Designing a minibinder against a Nocardia nuclear transport factor 2 family protein

The starting design is an 87-residue helical minibinder that meets its target, a nuclear transport factor 2 family protein from Nocardia, through helices 1 and 3.

Target: MSRSGIGSIVCPAGLESHRRFVVSLVSSGTRTVSNETYIGVQRFYAELVRALDNDQFEEAAAMFTENGELSHTPGRPAARTRQGIVDDLIEHSRARRNSGEQRKHWFGHVRLSRVNDTVLAASAYVFVIGTKPGELPRLVVSGILHDVIVEQGDGFLLKSRTVVKDGAQ

Starting design: DNEDDEDEEDEEDEEIAIILEIIQIINTAIAIVEAMLEDGGGENKEELEELKKMLEEAKKGVNGGMSVEEFIKAAAEVIDAFMAALQ

Folding the sequences together gives this model.
Amino acid sequence: MSRSGIGSIVCPAGLESHRRFVVSLVSSGTRTVSNETYIGVQRFYAELVRALDNDQFEEAAAMFTENGELSHTPGRPAARTRQGIVDDLIEHSRARRNSGEQRKHWFGHVRLSRVNDTVLAASAYVFVIGTKPGELPRLVVSGILHDVIVEQGDGFLLKSRTVVKDGAQ
Amino acid sequence: DNEDDEDEEDEEDEEIAIILEIIQIINTAIAIVEAMLEDGGGENKEELEELKKMLEEAKKGVNGGMSVEEFIKAAAEVIDAFMAALQ
């Protein structure tokens, strides 16, 4: 398992050009969304963060498709299925719940693209503010969300969420 | 400004960041294909299933000893096929 087998490659010229090409491929195959769909996704996110922030993990997982996926770190196995997502949320919140820390998720600068009649791709900045009893609030997470959303009836479900956190945790 | 060692570490960190970004794009593409298959796949069900397999195989290349450039090129090929299939 070698991560440094390309040490002599000039990163800005060769790799960056290939990287930008791959990123542009995804953008070119998507379409804009209506304002109504955008607002609907914003309302969906508002309900999801309320569930997360109130430790209603079964409710949060129900906002995923049955075979939904949640990943906090690219390259590690995602939590899969609603039950797997519940288990992941419980595990990743244990220390916070034990300390009494209250968290608030904030999503901003949401970009939304339509893939087809029922599938949307979204990205957003995520900030999580954590506040322990008697202490000042502090920024505990800064990063980007990458979501695949499916429309179902009049509502939305997450097929996939990947959280890419800034900095080492 | 004796940062030559930091420059080599920065290049490796930059390479790792690029690999992880490409993996995120592949994972997103896989999730989209899975969503389309769960919606029935339509007339393209077999094509979508093969595309998912190709995307999964391309993702595994990072652990198979590929150079970073080889990985990016393989990823670009399967992402291009994925984008063509979205039509």
């Amino acid at each position: 398992m070698s991560r440094s087998g390309i040490g002599s490659i000039v990163c800005p010229a060769g790799l960056e050009s290939h990287r930008r090409f791959v990123v542009s491929l995804v953008s070119s195959g998507t379409r804009t969304v209506s304002n109504e769909t955008y607002i609907g996704v914003q309302r969906f996110y508002a309900e999801l963060v309320r569930a997360l922030d109130n430790d209603q993990f079964e409710e949060a997982a129900a906002m995923f498709t049955e075979n939904g996926e949640l990943s906090h770190t690219p390259g590690r196995p995602a939590a899969r299925t609603r039950q797997g997502i519940v288990d992941d949320l419980i595990e990743h919140s244990r220390a916070r719940r034990n300390s009494g820390e209250q968290r608030k998720h904030w999503f901003g600068h949401v970009r939304l693209s339509r893939v087809n009649d029922t599938v949307l791709a979204a990205s957003a900045y995520v900030f999580v503010i954590g506040t322990k009893p008697g202490e000042l609030p502090r920024l505990v997470v800064s990063g980007i969300l990458h979501d695949v959303i499916v429309e179902q009836g009049d509502g939305f479900l997450l097929k996939s969420r990947t959280v890419v956190k800034d900095g080492a945790q | 400004d004796n940062e030559d060692d930091e420059d080599e570490e920065d290049e490796e960190d930059e390479e790792i960041a690029i690999i992880l970004e490409i993996i995120q794009i592949i994972n997103t593409a896989i999730a989209i294909v899975e969503a389309m298959l769960e919606d029935g796949g339509g007339e393209n069900k077999e094509e979508l299933e093969e595309l998912k397999k190709m995307l999964e195989e391309a993702k595994k290349g990072v652990n198979g000893g590929m150079s970073v450039e080889e990985f990016i090129k393989a990823a670009a090929e399967v992402i291009d096929a994925f984008m063509a299939a979205l039509q």

Binder helix 1 runs from the target's helix around R19 to its strands around V148 and K159, while helix 3 follows target L15 to G29. All structures and effects on binding here are a model's predictions, not measurements. Each step edits the incumbent, the best design so far. Residues belong to the binder unless marked as the target's.

Problem 1. What do I22→V, A31→S and E34→M do in helix 1?

Solution. The step is predicted to be deleterious, leaving no reliable pose. I22 and A31 lay against target V22 and V148, and E34 formed a salt bridge with target K159. Less hydrophobic contact or the missing charge could be responsible.

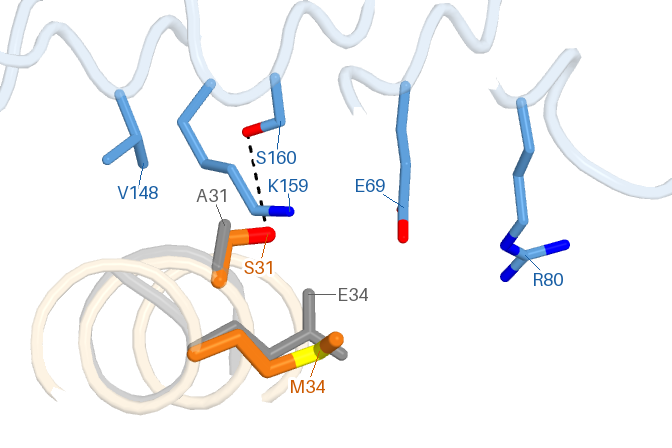
A31→S and E34→M near target E69, V148 and K159, with old side chains gray, new ones orange and target residues blue. Here and below, any dashes link polar atoms that lie close in one sampled model; the description keeps to bonds found in a majority of the models.

Problem 2. How does E38→K in helix 1 fare with L86→M in helix 3?

Solution. The modelled interaction gets much weaker, and the binder's placement becomes uncertain. E38 paired with target K159, which lysine would likely repel. L86's fit against target V115 may suffer too.

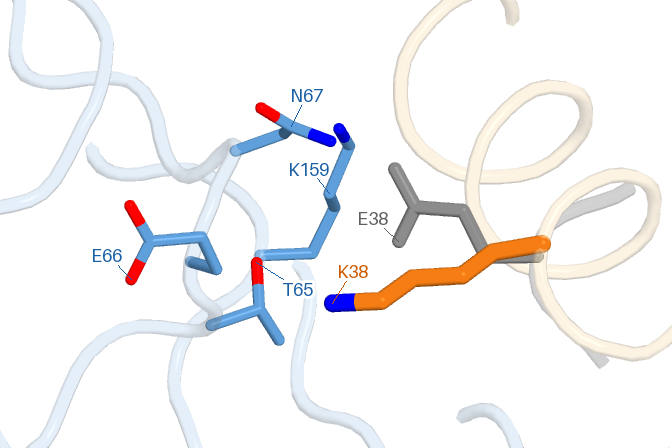
E38→K near target N67 and K159, overlaid on the earlier pose.

Problem 3. What follows from L20→I and I25→R in helix 1, with E69→S in helix 3?

Solution. The modelled interaction gets weaker, in a different pose. I20 still meets target P74, but R25 loses isoleucine's contact with target V23, and S69 no longer grazes target H18. Charged arginine probably suits the nonpolar valine poorly.

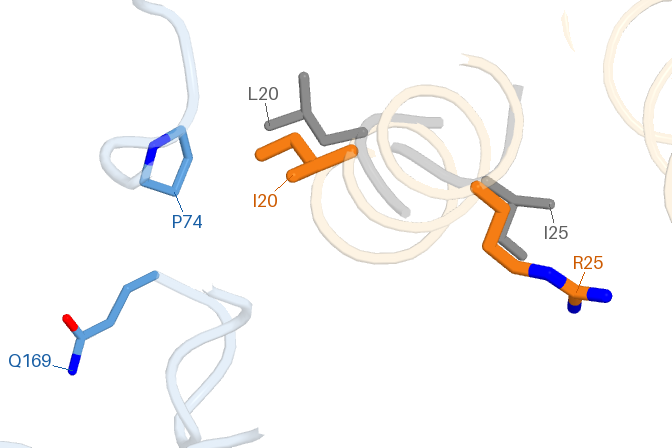
I25→R and L20→I with target P74 and Q169, the old binder overlaid on the new pose.

Problem 4. What happens with E14→M and E21→M in helix 1?

Solution. They are predicted to be strongly deleterious, with no dependable pose. Replacing E14 removes a like charge near target E16, but losing E21's salt bridge to target R19 may matter more.

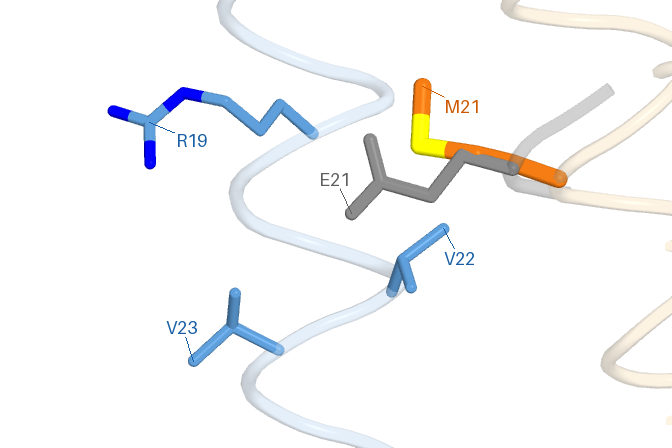
E21→M near target R19, V22 and V23.

Problem 5. Consider I22→Y, E38→Q and L86→Y. What is the effect?

Solution. The modelled interaction gets far weaker, and docking is uncertain. Tyrosines may crowd target V22 and V115, where I22 and L86 rested, and glutamine lacks the charge to pair with target K159.

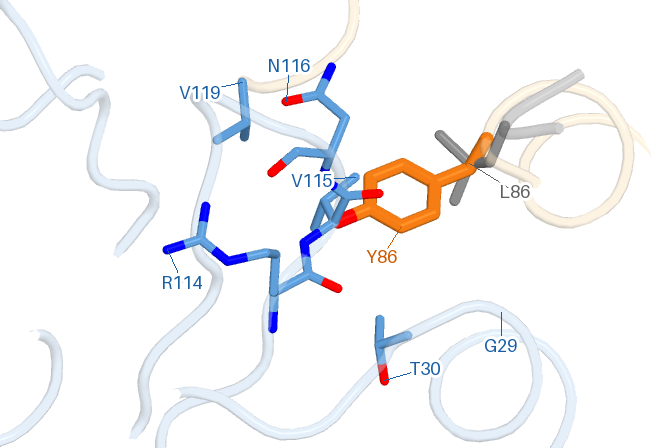
L86→Y near target G29 and V115, overlaid on the earlier pose.

Problem 6. How do M36→H and E38→W fare in helix 1?

Solution. This pair is predicted to be strongly deleterious, yielding no trustworthy pose. M36 only brushed target N116, so losing E38's salt bridge to target K159 is the likelier cause.

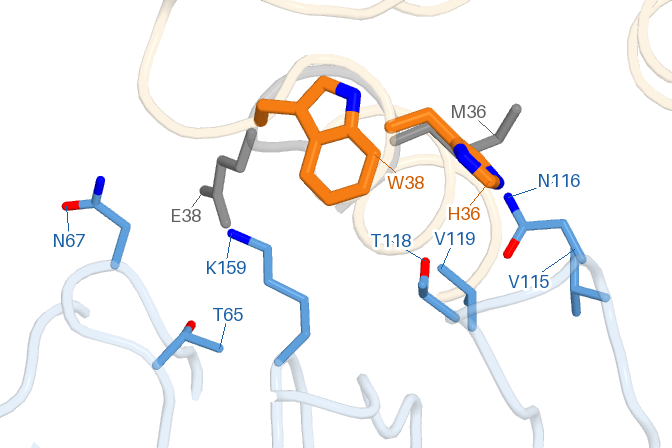
E38→W and M36→H near target N116 and K159, overlaid on the earlier pose.

Problem 7. What about I18→A and E34→Q in helix 1, with N44→T in a loop?

Solution. The modelled interaction gets weaker, and placement is unreliable. Alanine probably cannot cover target L15 and R19 as I18 did, and glutamine gives up E34's charge beside target K159. N44 had no lasting target contact.

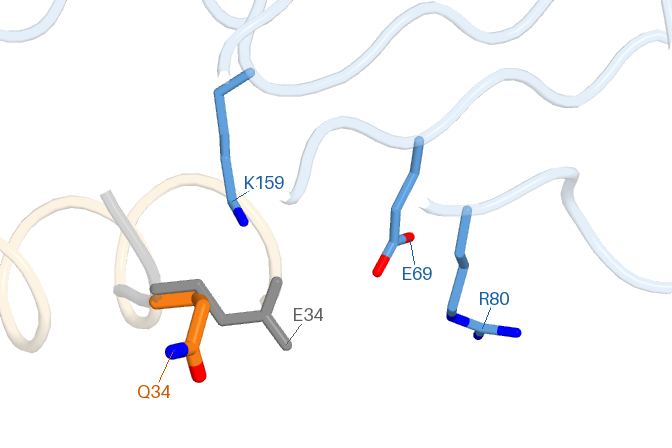
E34→Q near target E69, R80 and K159.

Problem 8. What results from E21→Y and I23→T in helix 1, with I72→H in helix 3?

Solution. They are predicted to be deleterious, without a clear pose. Tyrosine cannot keep E21's salt bridge to target R19, and histidine may fit target H18 less well than I72. I23 had no regular partner.

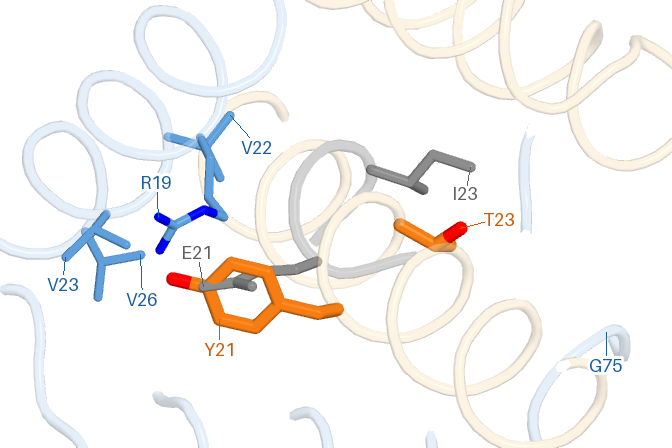
E21→Y and I23→T near target R19, V23 and G75.

Problem 9. What do Q24→F and A31→I in helix 1 do alongside A76→L in helix 3?

Solution. The modelled interaction gets much weaker, with no convincing pose. The original residues lay against target H146, V148 and F21, respectively. Every replacement is larger, which suggests crowding.

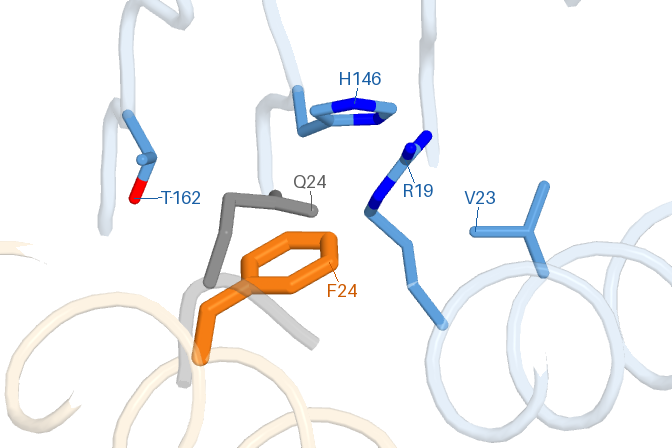
Q24→F near target H146 and T162.

Problem 10. How do I16→Y and I25→V fare in helix 1?

Solution. They are predicted to be beneficial, and both enter the incumbent. The pose shifts, and V25 meets target V22 as well as V23, while position 16 still has no lasting contact. The smaller valine may let the helices settle together, though neither edit is tested alone.

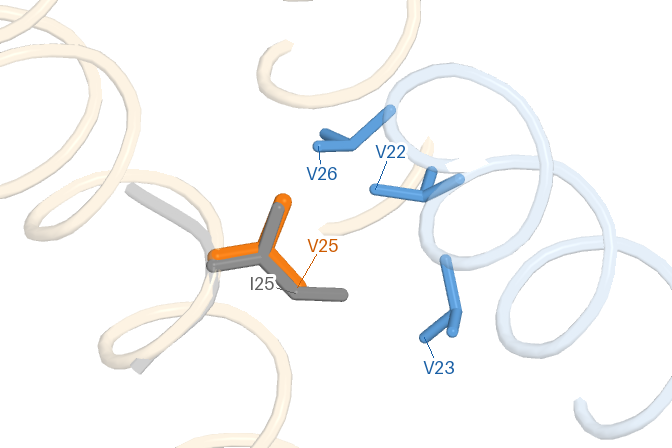
I25→V near target V22, V23 and V26.

Problem 11. What follows from I23→L in helix 1, with G64→S and G65→D in a loop?

Solution. The modelled interaction gets stronger, and all three are kept. I23 had come to rest on target P74, whereas L23 only skims it and target G75. Y16 now reaches target Q169. The loop positions stay off the target, though replacing flexible glycines might steady the binder. The contacts leave the cause unclear.

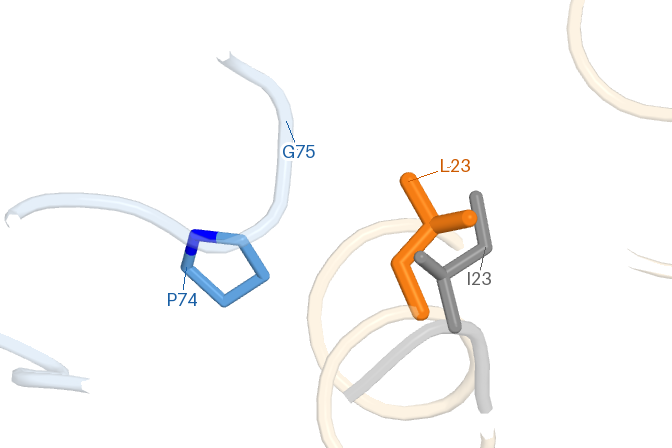
I23→L near target P74 and G75.

Problem 12. What happens with N27→M and E38→K in helix 1?

Solution. The step is predicted to be strongly deleterious, and the pose becomes doubtful. N27 only grazed target P74. As in step 2, lysine replaces the acidic partner of target K159, making repulsion the common suspect.

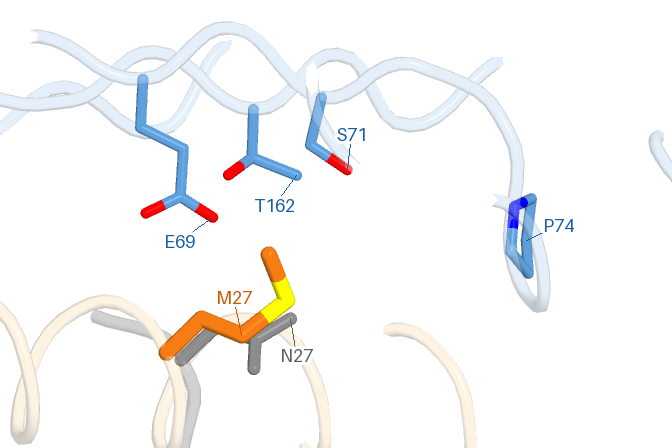
N27→M near target S71, P74 and T162.

Problem 13. What do E34→Q and D39→N do in helix 1?

Solution. The modelled interaction gets weaker. N39 keeps the hydrogen bond to target T118. Q34 still touches target K159 but loses E34's salt bridges to it and target R80, the likely cost. As the pose shifts, Q24 reaches target V164 and I79 leaves target L25.

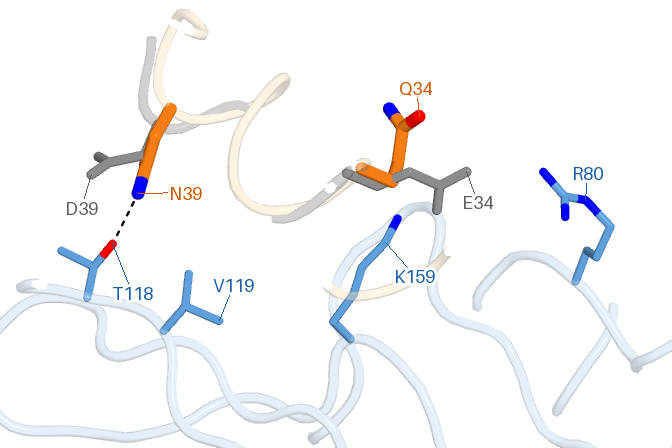
E34→Q and D39→N near target R80, T118 and K159.

Problem 14. How do E3→F and A35→V in helix 1 fare with V62→K in helix 2?

Solution. They are predicted to be beneficial, and all join the incumbent. V35 keeps alanine's contacts with target V119 and K159 and adds target V150, plausibly filling hydrophobic space. F3 stays off the target, and K62 just brushes target G75. Q24 also gains target V164, and N27 hydrogen-bonds to target T162, so credit is uncertain.

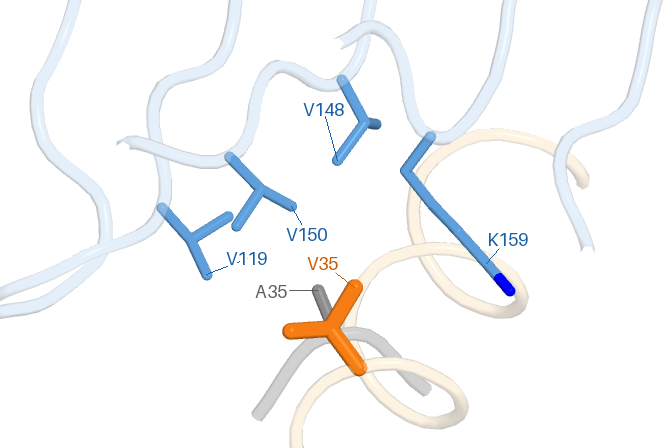
A35→V near target V119, V150 and K159.

Problem 15. What about N2→E near the N-terminus, with L20→Q in helix 1?

Solution. The pair is predicted to be neutral and is not kept. Position 2 remains off the target, and I72 loses target L15. Glutamine rests on target P74 as leucine did, suggesting that this spot tolerates polarity.

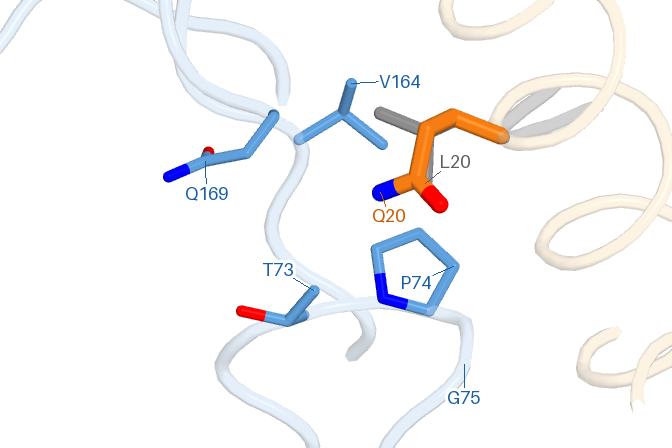
L20→Q near target T73, P74 and G75.

Problem 16. What results from I26→L and M36→Q in helix 1?

Solution. The modelled interaction is about unchanged, so the incumbent stays. Although the pose shifts, position 26 still lacks a target partner and position 36 still skims target N116. Both seem peripheral.

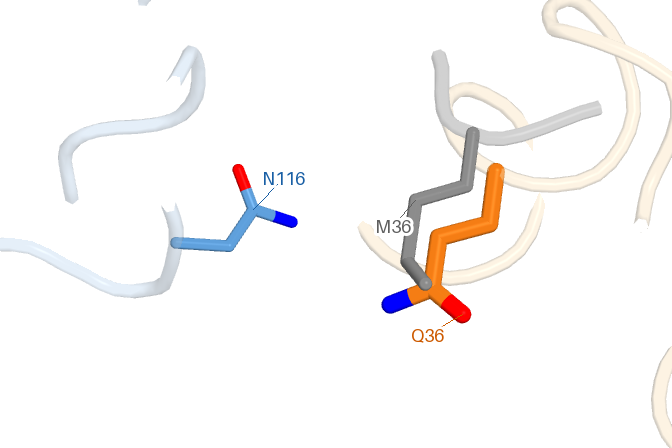
M36→Q near target N116.

Problem 17. What do Y16→K and E34→Q in helix 1 do with N63→E in helix 2?

Solution. They are predicted to be deleterious. Y16 lay against target A168 and Q169, hydrogen-bonding to the latter's backbone, while K16 merely grazes target A168. Q34 again loses the salt bridges to target R80 and K159. Either loss could matter. Position 63 stays off the target, and A76, M83 and L86 lose target F21, G29 and V115, respectively.

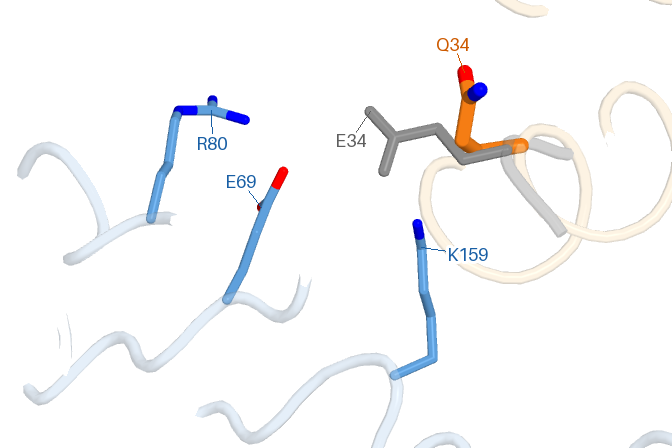
E34→Q near target E69, R80 and K159.

Problem 18. How do Y16→E and A31→T in helix 1 fare with M83→K in helix 3?

Solution. The modelled interaction gets far weaker. E16 loses tyrosine's contacts, while T31 keeps target V148 and adds target K159. M83 covered target L25, V26 and G29, whereas K83 meets target F21 and L25 and hydrogen-bonds to target S24. That nonpolar patch probably disfavors a charge. The pose shifts, drawing I18 off target L15, and L20 and L23 off target P74.

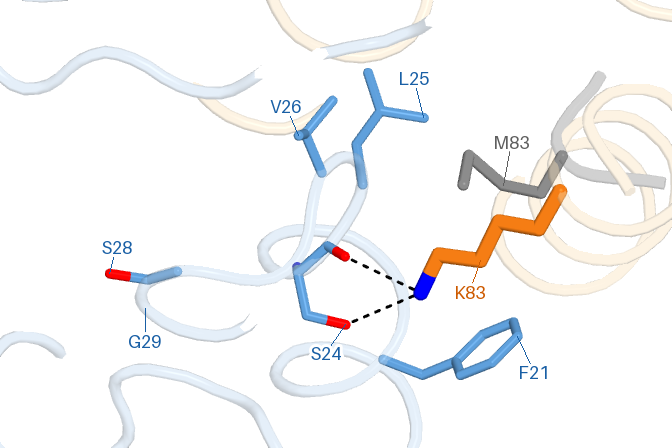
M83→K near target F21, S24, L25 and V26.

The best design comes from step 14 and carries E3→F, I16→Y, I23→L, I25→V, A35→V, V62→K, G64→S and G65→D. Its modelled interaction is far stronger than the start's, with a confidently predicted interface.

Final design: DNFDDEDEEDEEDEEYAIILEILQVINTAIAIVEVMLEDGGGENKEELEELKKMLEEAKKGKNSDMSVEEFIKAAAEVIDAFMAALQ

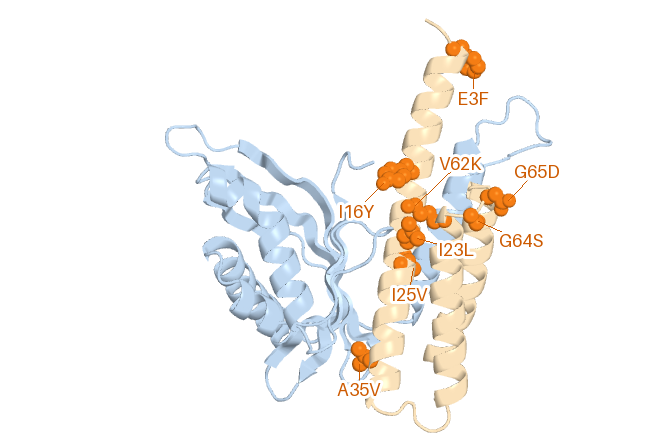
The final complex, with the target pale blue, the binder pale orange and side chains that differ from the start as orange spheres.

Because edits came in groups, preferences at single positions are inferences. The predictions favor glutamates at binder positions 21, facing target R19, 34, facing target R80 and K159, and 38, facing target K159. They favor compact nonpolar residues in helix 1: I18 on target L15, V25 on target V22, A31 and I32 on target V148, and V35 on target V119 and V150. In helix 3, I72, A76, I79 and M83 cover the target's helix, and L86 meets target V115. Y16, Q24 and N27 supply hydrogen bonds to target Q169, H146 and T162, respectively, while positions 20, 26 and 36 appear tolerant.

The predictions argue against removing those glutamates, especially E38, against charges at 16, 25 or 83, and against added bulk at close contacts such as 22, 24, 31 and 76.